# Reading substitutions in a minibinder against an Ancylomarina DUF4412 protein

The target is a DUF4412 domain-containing protein from Ancylomarina.

Target sequence: MKIVTEDRTYLYNSETKTICFINQKENTYWSGEVKDFNEAVIKVKMQNDHDFIINDVSFLRNLNSIDRKHFEEMINRRTGKNPLIPDYSIFNNFNIRNTPDFTSVGDYVVRKYEVTNSGKVMEEIWIAENILLHMGWDMNDFKDFLEAFFLHSGIAPYFNMDSYMKVRKNGLPMRVIIFHDKEKWVITMDHASKTKLSENSFSIPKNLKLKPINELLGINF

Starting binder: GSTFRIKFDNGAPTVYIDNDSDDDDEALYVAEMLFLAAVYAGRYVLENDDGDDDDETEEERRERLRRRFIIALRFAIALVRAFFAS

Predicted structure:
């Protein structure tokens, strides 16, 4: 697996459980086991943002039952909250409406749908209405799997997945715009490619300088 | 393998998903599942930011949110792979 940003590249090998973290701006890297990377990220976050661990507890639940139990005990000692009880009250008055607005995402013409809560637009969902996927996947099981993972952290998502599944019947979602406070986040689907990624595209470039992981995370100890 | 391309414009992320597959319909299903994982990761980060009201600048806040999004996205992608393996 490869994640590429403007100034960072992450290479993950699931067979060896190794990660390579590359700073493209500085031509530096670190490589090691995923567990060592995760420990470094948690340690850095605990030093610079104590709330990161409390609010991000869900990402550890799939790793190890012993480590999960230890982490849950640490969170309970710090907050007195049980992070496994979600608050669903935010879903009151959620509604989805279609709009006459169209744009292009790549080669696809997409229509805007709005997700509102009491008349306030919370999200835009842009759908390619000419693409109806074969029903070979159980999207409800996948939705339930994702929601269970994210909701067990004590998070109340304002996005109603039943509304998403309803809108999805109209075509393939290509873009979601999330509005939250002063943030406007855009998630855009690039359509799937038949291009086979070579093993060389996942290799470490030879001209990188090895650095300690804390320097690459952009935080000084 | 799958490649996520993330571009930050004025602090806001845009995520582009490339997925290698030989079947166009299967490739679109996989891309949709990865897209949903990215949407949930974005929601997770935004809704769970209890933001310190302390001396954090707007740039520092956006950088913190970017780091949290990459972590959440990595876990969401791992969930998609686990779902396909089951």

Nothing here is measured by experiment: structures and binding effects alike are computational predictions.

## 1. L46→Y + F75→M

Problem: True or false: L46→Y + F75→M strengthens predicted binding over the starting binder, our first reference.

Solution: False; predicted binding gets far weaker. In the reference, binder L46 on helix 1 nestles among target I178, H180, E183 and W185, while F75 on helix 2 meets target F149. The mutant cannot be placed reliably. Tyrosine may crowd the first site, or methionine may lose aromatic packing at the second. The reference stays.

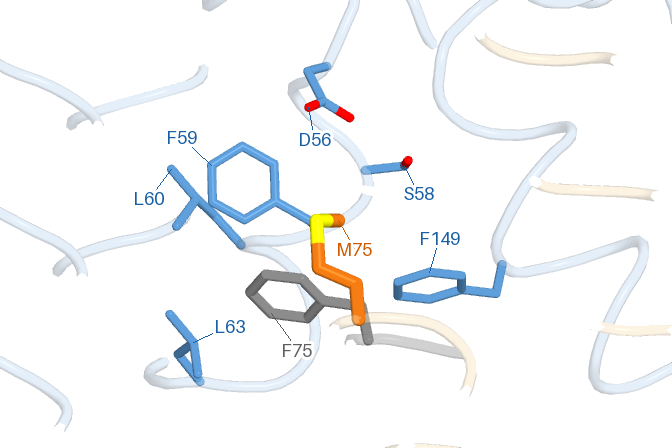
F75→M overlaid on the reference pose near target F59, L60 and F149, with the old side chain gray, the new one orange and target residues blue. These views use one predicted model apiece and draw its polar contacts as dashes; some don't hold up in repeat predictions, and the text doesn't count them.

## 2. R64→K + R68→M

Problem: Does binding survive R64→K + R68→M intact?

Solution: Yes, it is predicted to stay about the same. Neither helix 2 arginine holds a steady target contact. In a shifted pose, K64 grazes target H70, and M68 rests on target D67, H70 and F71. Binder F4 loses a backbone hydrogen bond to target V4, possibly offsetting the new packing. Neither substitution is kept.

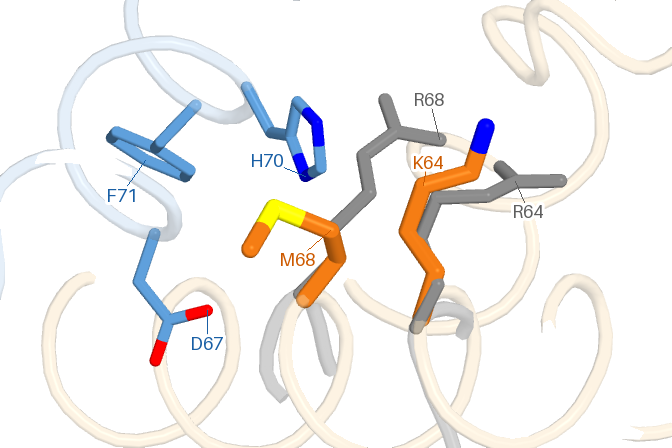
R64→K + R68→M near target D67, H70 and F71, with the old binder overlaid on the new pose.

## 3. Y44→M

Problem: Is binding gained or reduced with Y44→M?

Solution: Neither; modelled binding is essentially unchanged. On helix 1, methionine keeps tyrosine's contact with target F150 and adds target I155, while binder A76 loses touch with F150. A flexible nonpolar chain seems to serve as well as the ring. The reference retains Y44.

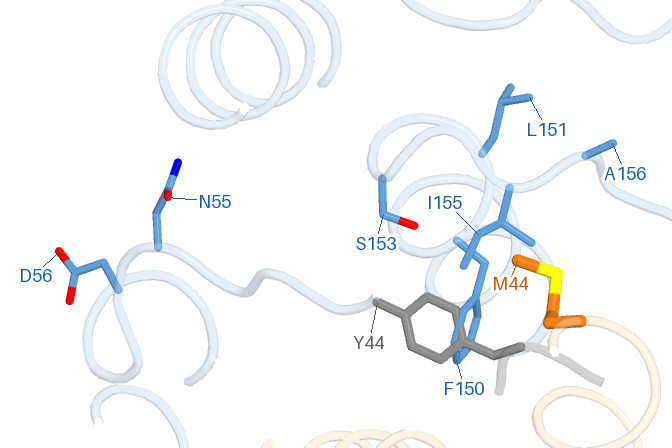
Y44→M beside target F150, S153 and I155.

## 4. D20→N + M33→A

Problem: True or false: D20→N + M33→A strengthens binding to the target.

Solution: False; predicted binding is essentially unchanged. Binder loop residue D20 only brushes the target, whereas N20 settles against target L197. On helix 1, shortening M33 to alanine gives up target W137 but keeps F142. The effects may cancel, or both may be small. Neither substitution carries forward.

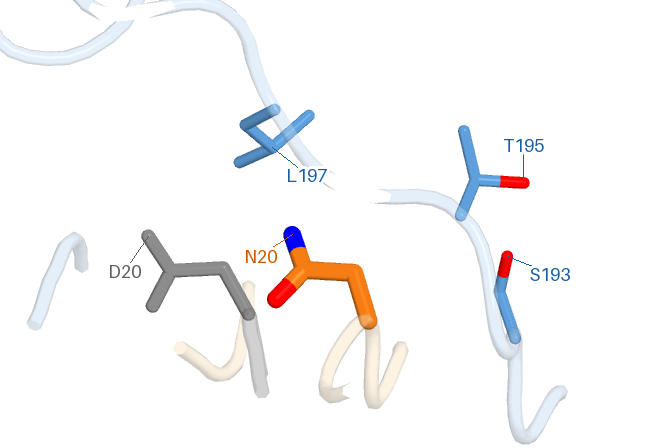
D20→N near target S193, T195 and L197, with the old binder overlaid on the new pose.

## 5. D20→S

Problem: Does binding survive D20→S intact?

Solution: Yes, intact in the prediction. Like asparagine, serine removes the negative charge at this loop position and lies against target L197. Neither mutant improves, which suggests that this contact adds little. D20 stays.

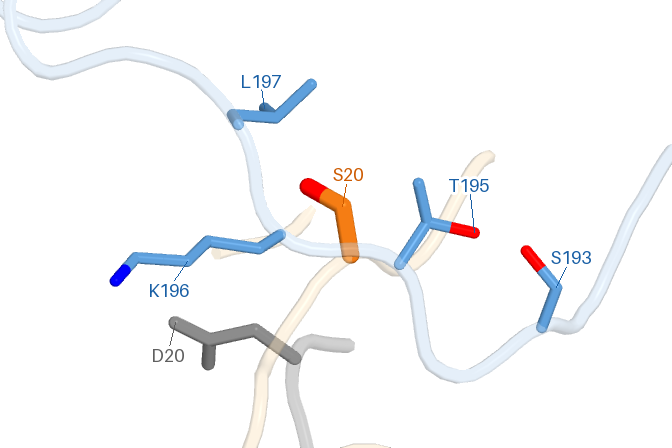
D20→S beside target S193, T195, K196 and L197.

## 6. F83→Y

Problem: Is binding gained or reduced with F83→Y?

Solution: Neither; computed binding is about the same. Tyrosine preserves the ring on helix 2 and its contacts with target D141 and F142, and also reaches target F145. Next door, binder F84 loses target W137. The added hydroxyl appears tolerated but brings no advantage, so F83 remains.

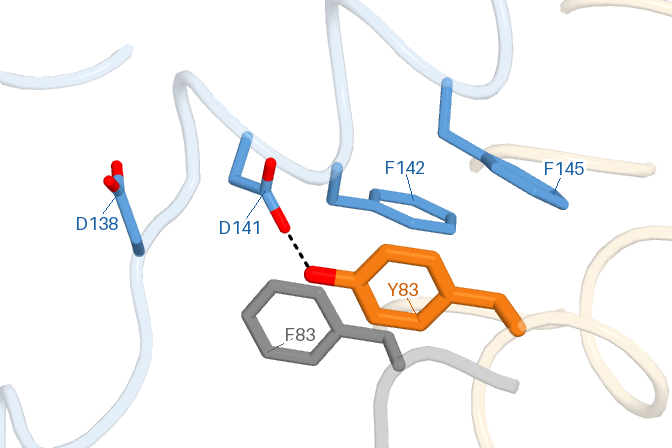
F83→Y among target D138, D141, F142 and F145.

## 7. A38→Y + V39→F

Problem: True or false: A38→Y + V39→F strengthens binding to the target.

Solution: False; predicted binding hardly moves. On helix 1, A38 skims target I187, and V39 touches target V176 and I187. Both new rings reach target W185, and F39 adds target F159 and I178. However, the pose shifts, breaking binder R5's salt bridge to target D190 and binder P13's backbone hydrogen bond to target V186. The added bulk seems to trade one set of contacts for another, and is not kept.

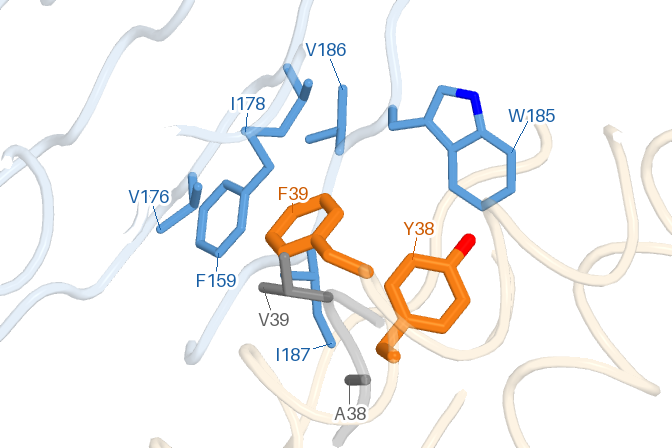
A38→Y + V39→F near target F159, V176, W185 and I187, with the old binder overlaid on the new pose.

## 8. G42→I

Problem: Does binding survive G42→I intact?

Solution: No, it is predicted to weaken. Binder G42 on helix 1 sits just within reach of target I178 and W185. The mutant has no dependable pose, so its contacts are unknown, but a branched side chain may not fit where glycine lets the helix approach the target's sheet. G42 stays.

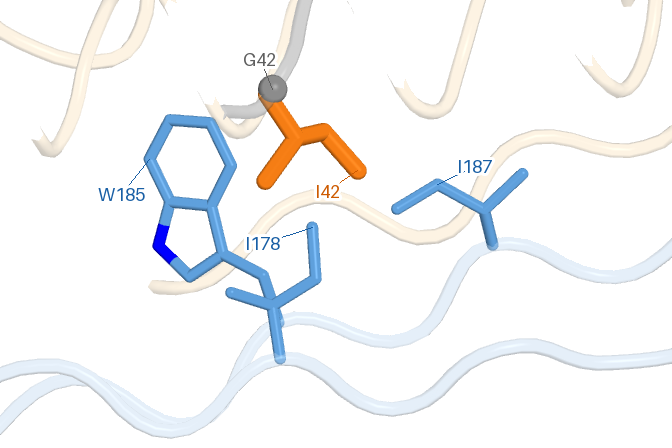
G42→I overlaid on the reference pose beside target I178, W185 and I187.

## 9. R67→M + R81→V

Problem: Is binding gained or reduced with R67→M + R81→V?

Solution: Gained, and by a large predicted margin. On helix 2, R67 only grazes target I219, and R81 only grazes target M1. Afterward, M67 has no steady partner, but V81 sits against target M1, I19 and F21. The pose shifts: binder V30 gains target M1 and binder A37 gains target F142, although hydrogen bonds to target Y164 and V186 are lost.

Valine plausibly suits this nonpolar patch better than a long, charged arginine, which is costly to bury. Neither substitution is tested alone, so the credit belongs to the pair. This mutant becomes the reference.

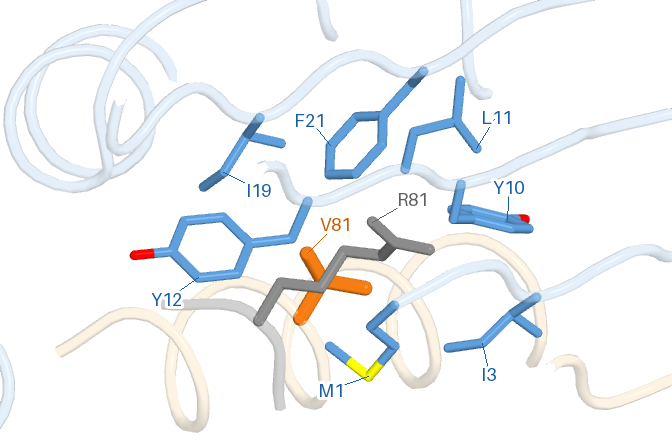
R81→V near target M1, I19 and F21, with the old binder overlaid on the new pose.

## 10. I17→K + F35→Y

Problem: True or false: I17→K + F35→Y strengthens binding to the target.

Solution: False; modelled binding gets weaker. On strand 2, I17 lightly touches target M189 and H191, while K17 finds no lasting partner. On helix 1, F35 fills a pocket lined by target Y164, P173 through V176, and I187 through M189. In a shifted pose, Y35 retains only Y164, P173 and V176 of these. A hydroxyl may be unwelcome in this largely nonpolar pocket, though the lysine could also be responsible. The reference stands.

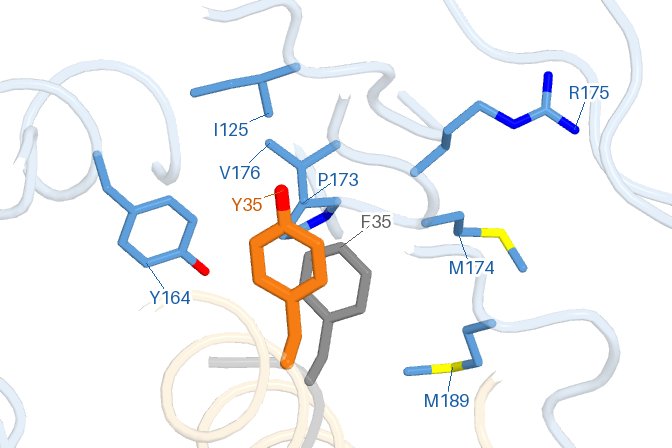
F35→Y among target Y164, P173, V176 and M189.

## 11. L34→V

Problem: Does binding survive L34→V intact?

Solution: Yes, and it is predicted to improve. Leucine and valine both touch target I3 from helix 1, so that contact alone does not explain the gain. Elsewhere, binder D9 gains target W185, binder I17 gains target I3, and binder E32 recovers its hydrogen bond to target Y164, while binder V39 loses target I187. The smaller side chain may let the surrounding interface settle better. This mutant becomes the reference.

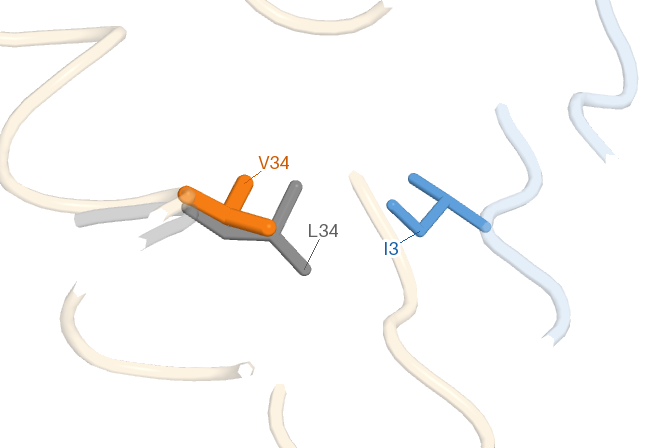
L34→V beside target I3.

## 12. Y29→D + A78→T

Problem: Is binding gained or reduced with Y29→D + A78→T?

Solution: Neither; predicted binding stays about level. On helix 1, Y29 lies against target L133, W137 and M139, of which the short aspartate keeps only W137. On helix 2, T78 adds target Y10 and L217 to alanine's contacts with target F21 and F37. A gain at one site may balance a loss at the other. Neither substitution is kept.

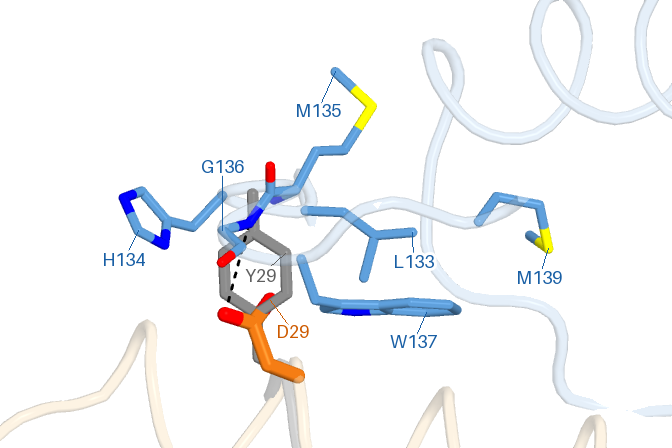
Y29→D near target L133, W137 and M139.

## 13. R74→N

Problem: True or false: R74→N strengthens binding to the target.

Solution: False; computed binding is essentially unchanged. R74 on helix 2 forms a salt bridge with target D7 and a hydrogen bond to the backbone of target L217, but also lies near the positive target R8. Asparagine instead hydrogen-bonds to target Y10. Removing an attraction and a repulsion together may leave little net effect. R74 remains.

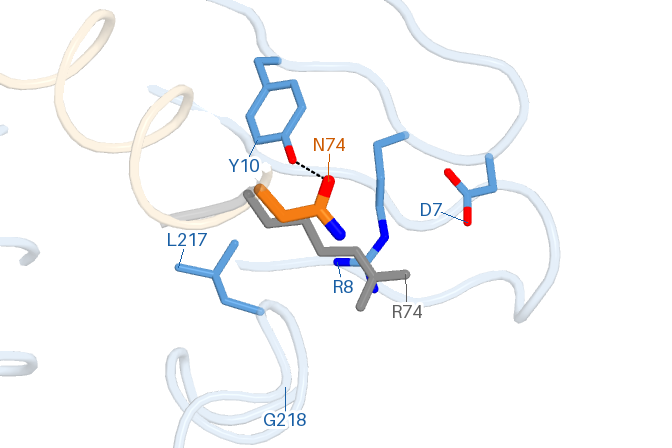
R74→N beside target D7, R8, Y10 and L217.

## 14. F84→Y

Problem: Does binding survive F84→Y intact?

Solution: Yes, the prediction leaves it intact. Near the end of helix 2, F84 contacts target M1, Y12 and W137. Tyrosine keeps M1 and Y12, suggesting that either ring serves and that touching target W137 from here is dispensable. The reference keeps F84.

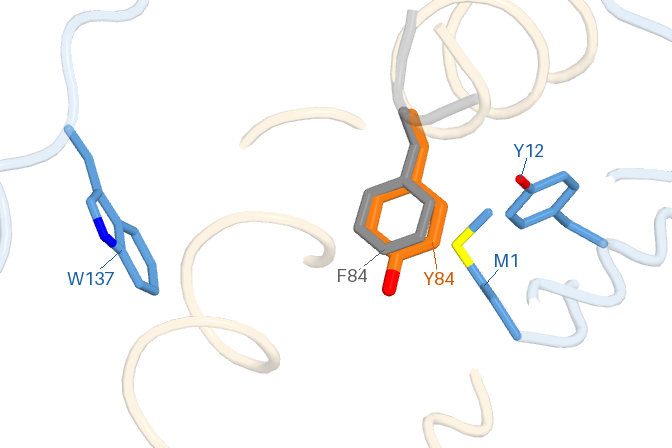
F84→Y among target M1, Y12 and W137.

## 15. N10→V + Y29→N

Problem: Is binding gained or reduced with N10→V + Y29→N?

Solution: Neither; it is expected to be about the same. Binder loop position 10 touches target W185 with either side chain. N29 gives up tyrosine's packing against target L133 and M139, but keeps target W137 and hydrogen-bonds to it and to the backbone of target H134 and G136. Polar contacts may stand in for the ring along this target loop. The reference is unchanged.

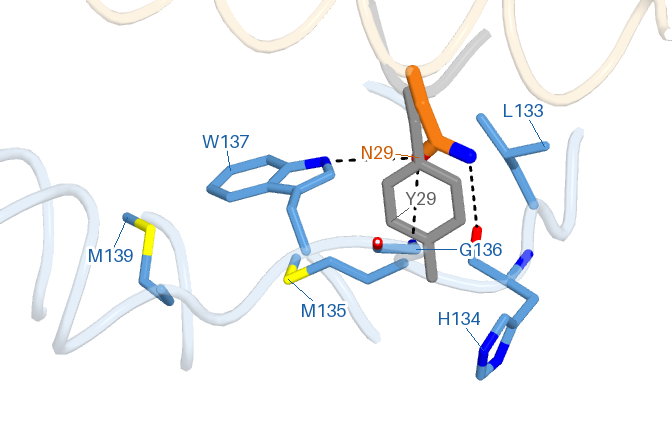
Y29→N beside target H134, G136 and W137.

## 16. K7→T + E47→W

Problem: True or false: K7→T + E47→W strengthens binding to the target.

Solution: False; predicted binding is essentially unchanged. On strand 1, position 7 hydrogen-bonds to target T188 through its backbone, which threonine does too. On helix 1, W47 exchanges glutamate's contact with target F159 for target F91, M122, I155, Y158 and H180. Losses elsewhere, including binder Y40's contact with target F150, may offset that broader packing. Neither substitution is kept.

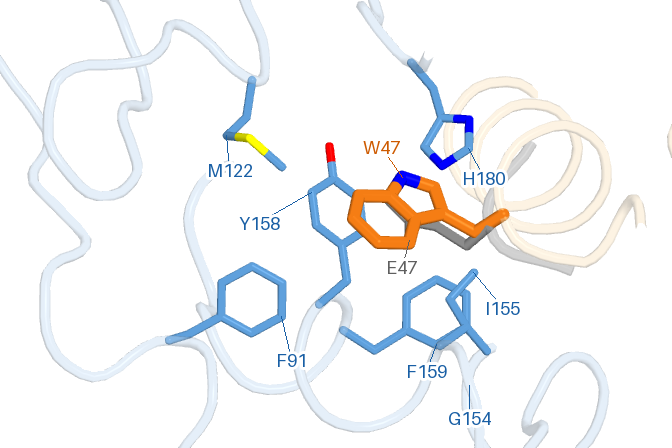
E47→W among target F91, M122, I155, Y158, F159 and H180.

## What this target wants from a binder

The best design is mutant 11, which carries L34→V + R67→M + R81→V and is predicted to bind far better than the start.

Best sequence: GSTFRIKFDNGAPTVYIDNDSDDDDEALYVAEMVFLAAVYAGRYVLENDDGDDDDETEEERRERLRMRFIIALRFAIALVVAFFAS

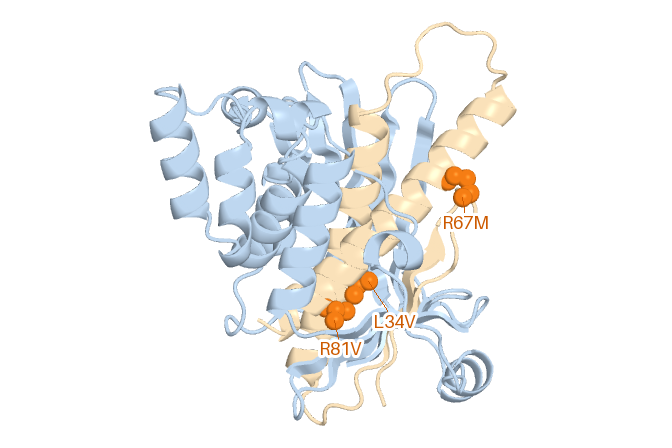
The whole final complex, with the target pale blue, the binder pale orange and side chains that differ from the start as orange spheres.

The predictions favor broad nonpolar packing from both binder helices. On helix 1, F35 fills the pocket around target V176 and M189, L36 and Y40 cover target F142, L146 and F150, and L46 meets target I178 and W185. Valine is preferred to leucine at binder position 34. On helix 2, F75, L79 and F83 engage the target's phenylalanine-rich helical surface. V81, against target I19 and F21, is favored together with M67 over the two arginines.

Polar contacts complete the modelled interface. Binder E32, R43, E58 and R61 form salt bridges with target R168, E123, K182 and E183, respectively. The binder's strands pair with the target through their backbones, strand 1 at target T188 and D190 and strand 2 at target K2 and V4. These partners are swapped relative to the start, so contacts seen in one pose need not carry over to another.

The predictions argue against isoleucine in place of binder G42, and against the pairs L46→Y + F75→M and I17→K + F35→Y, though neither pair reveals which member does the harm. Binder positions 20, 29, 44, 74, 83 and 84 tolerate the alternatives tried. Mutants with larger rings at binder positions 38, 39 and 47 touch more of the target locally without a predicted gain, so added contact is best weighed against what is lost elsewhere.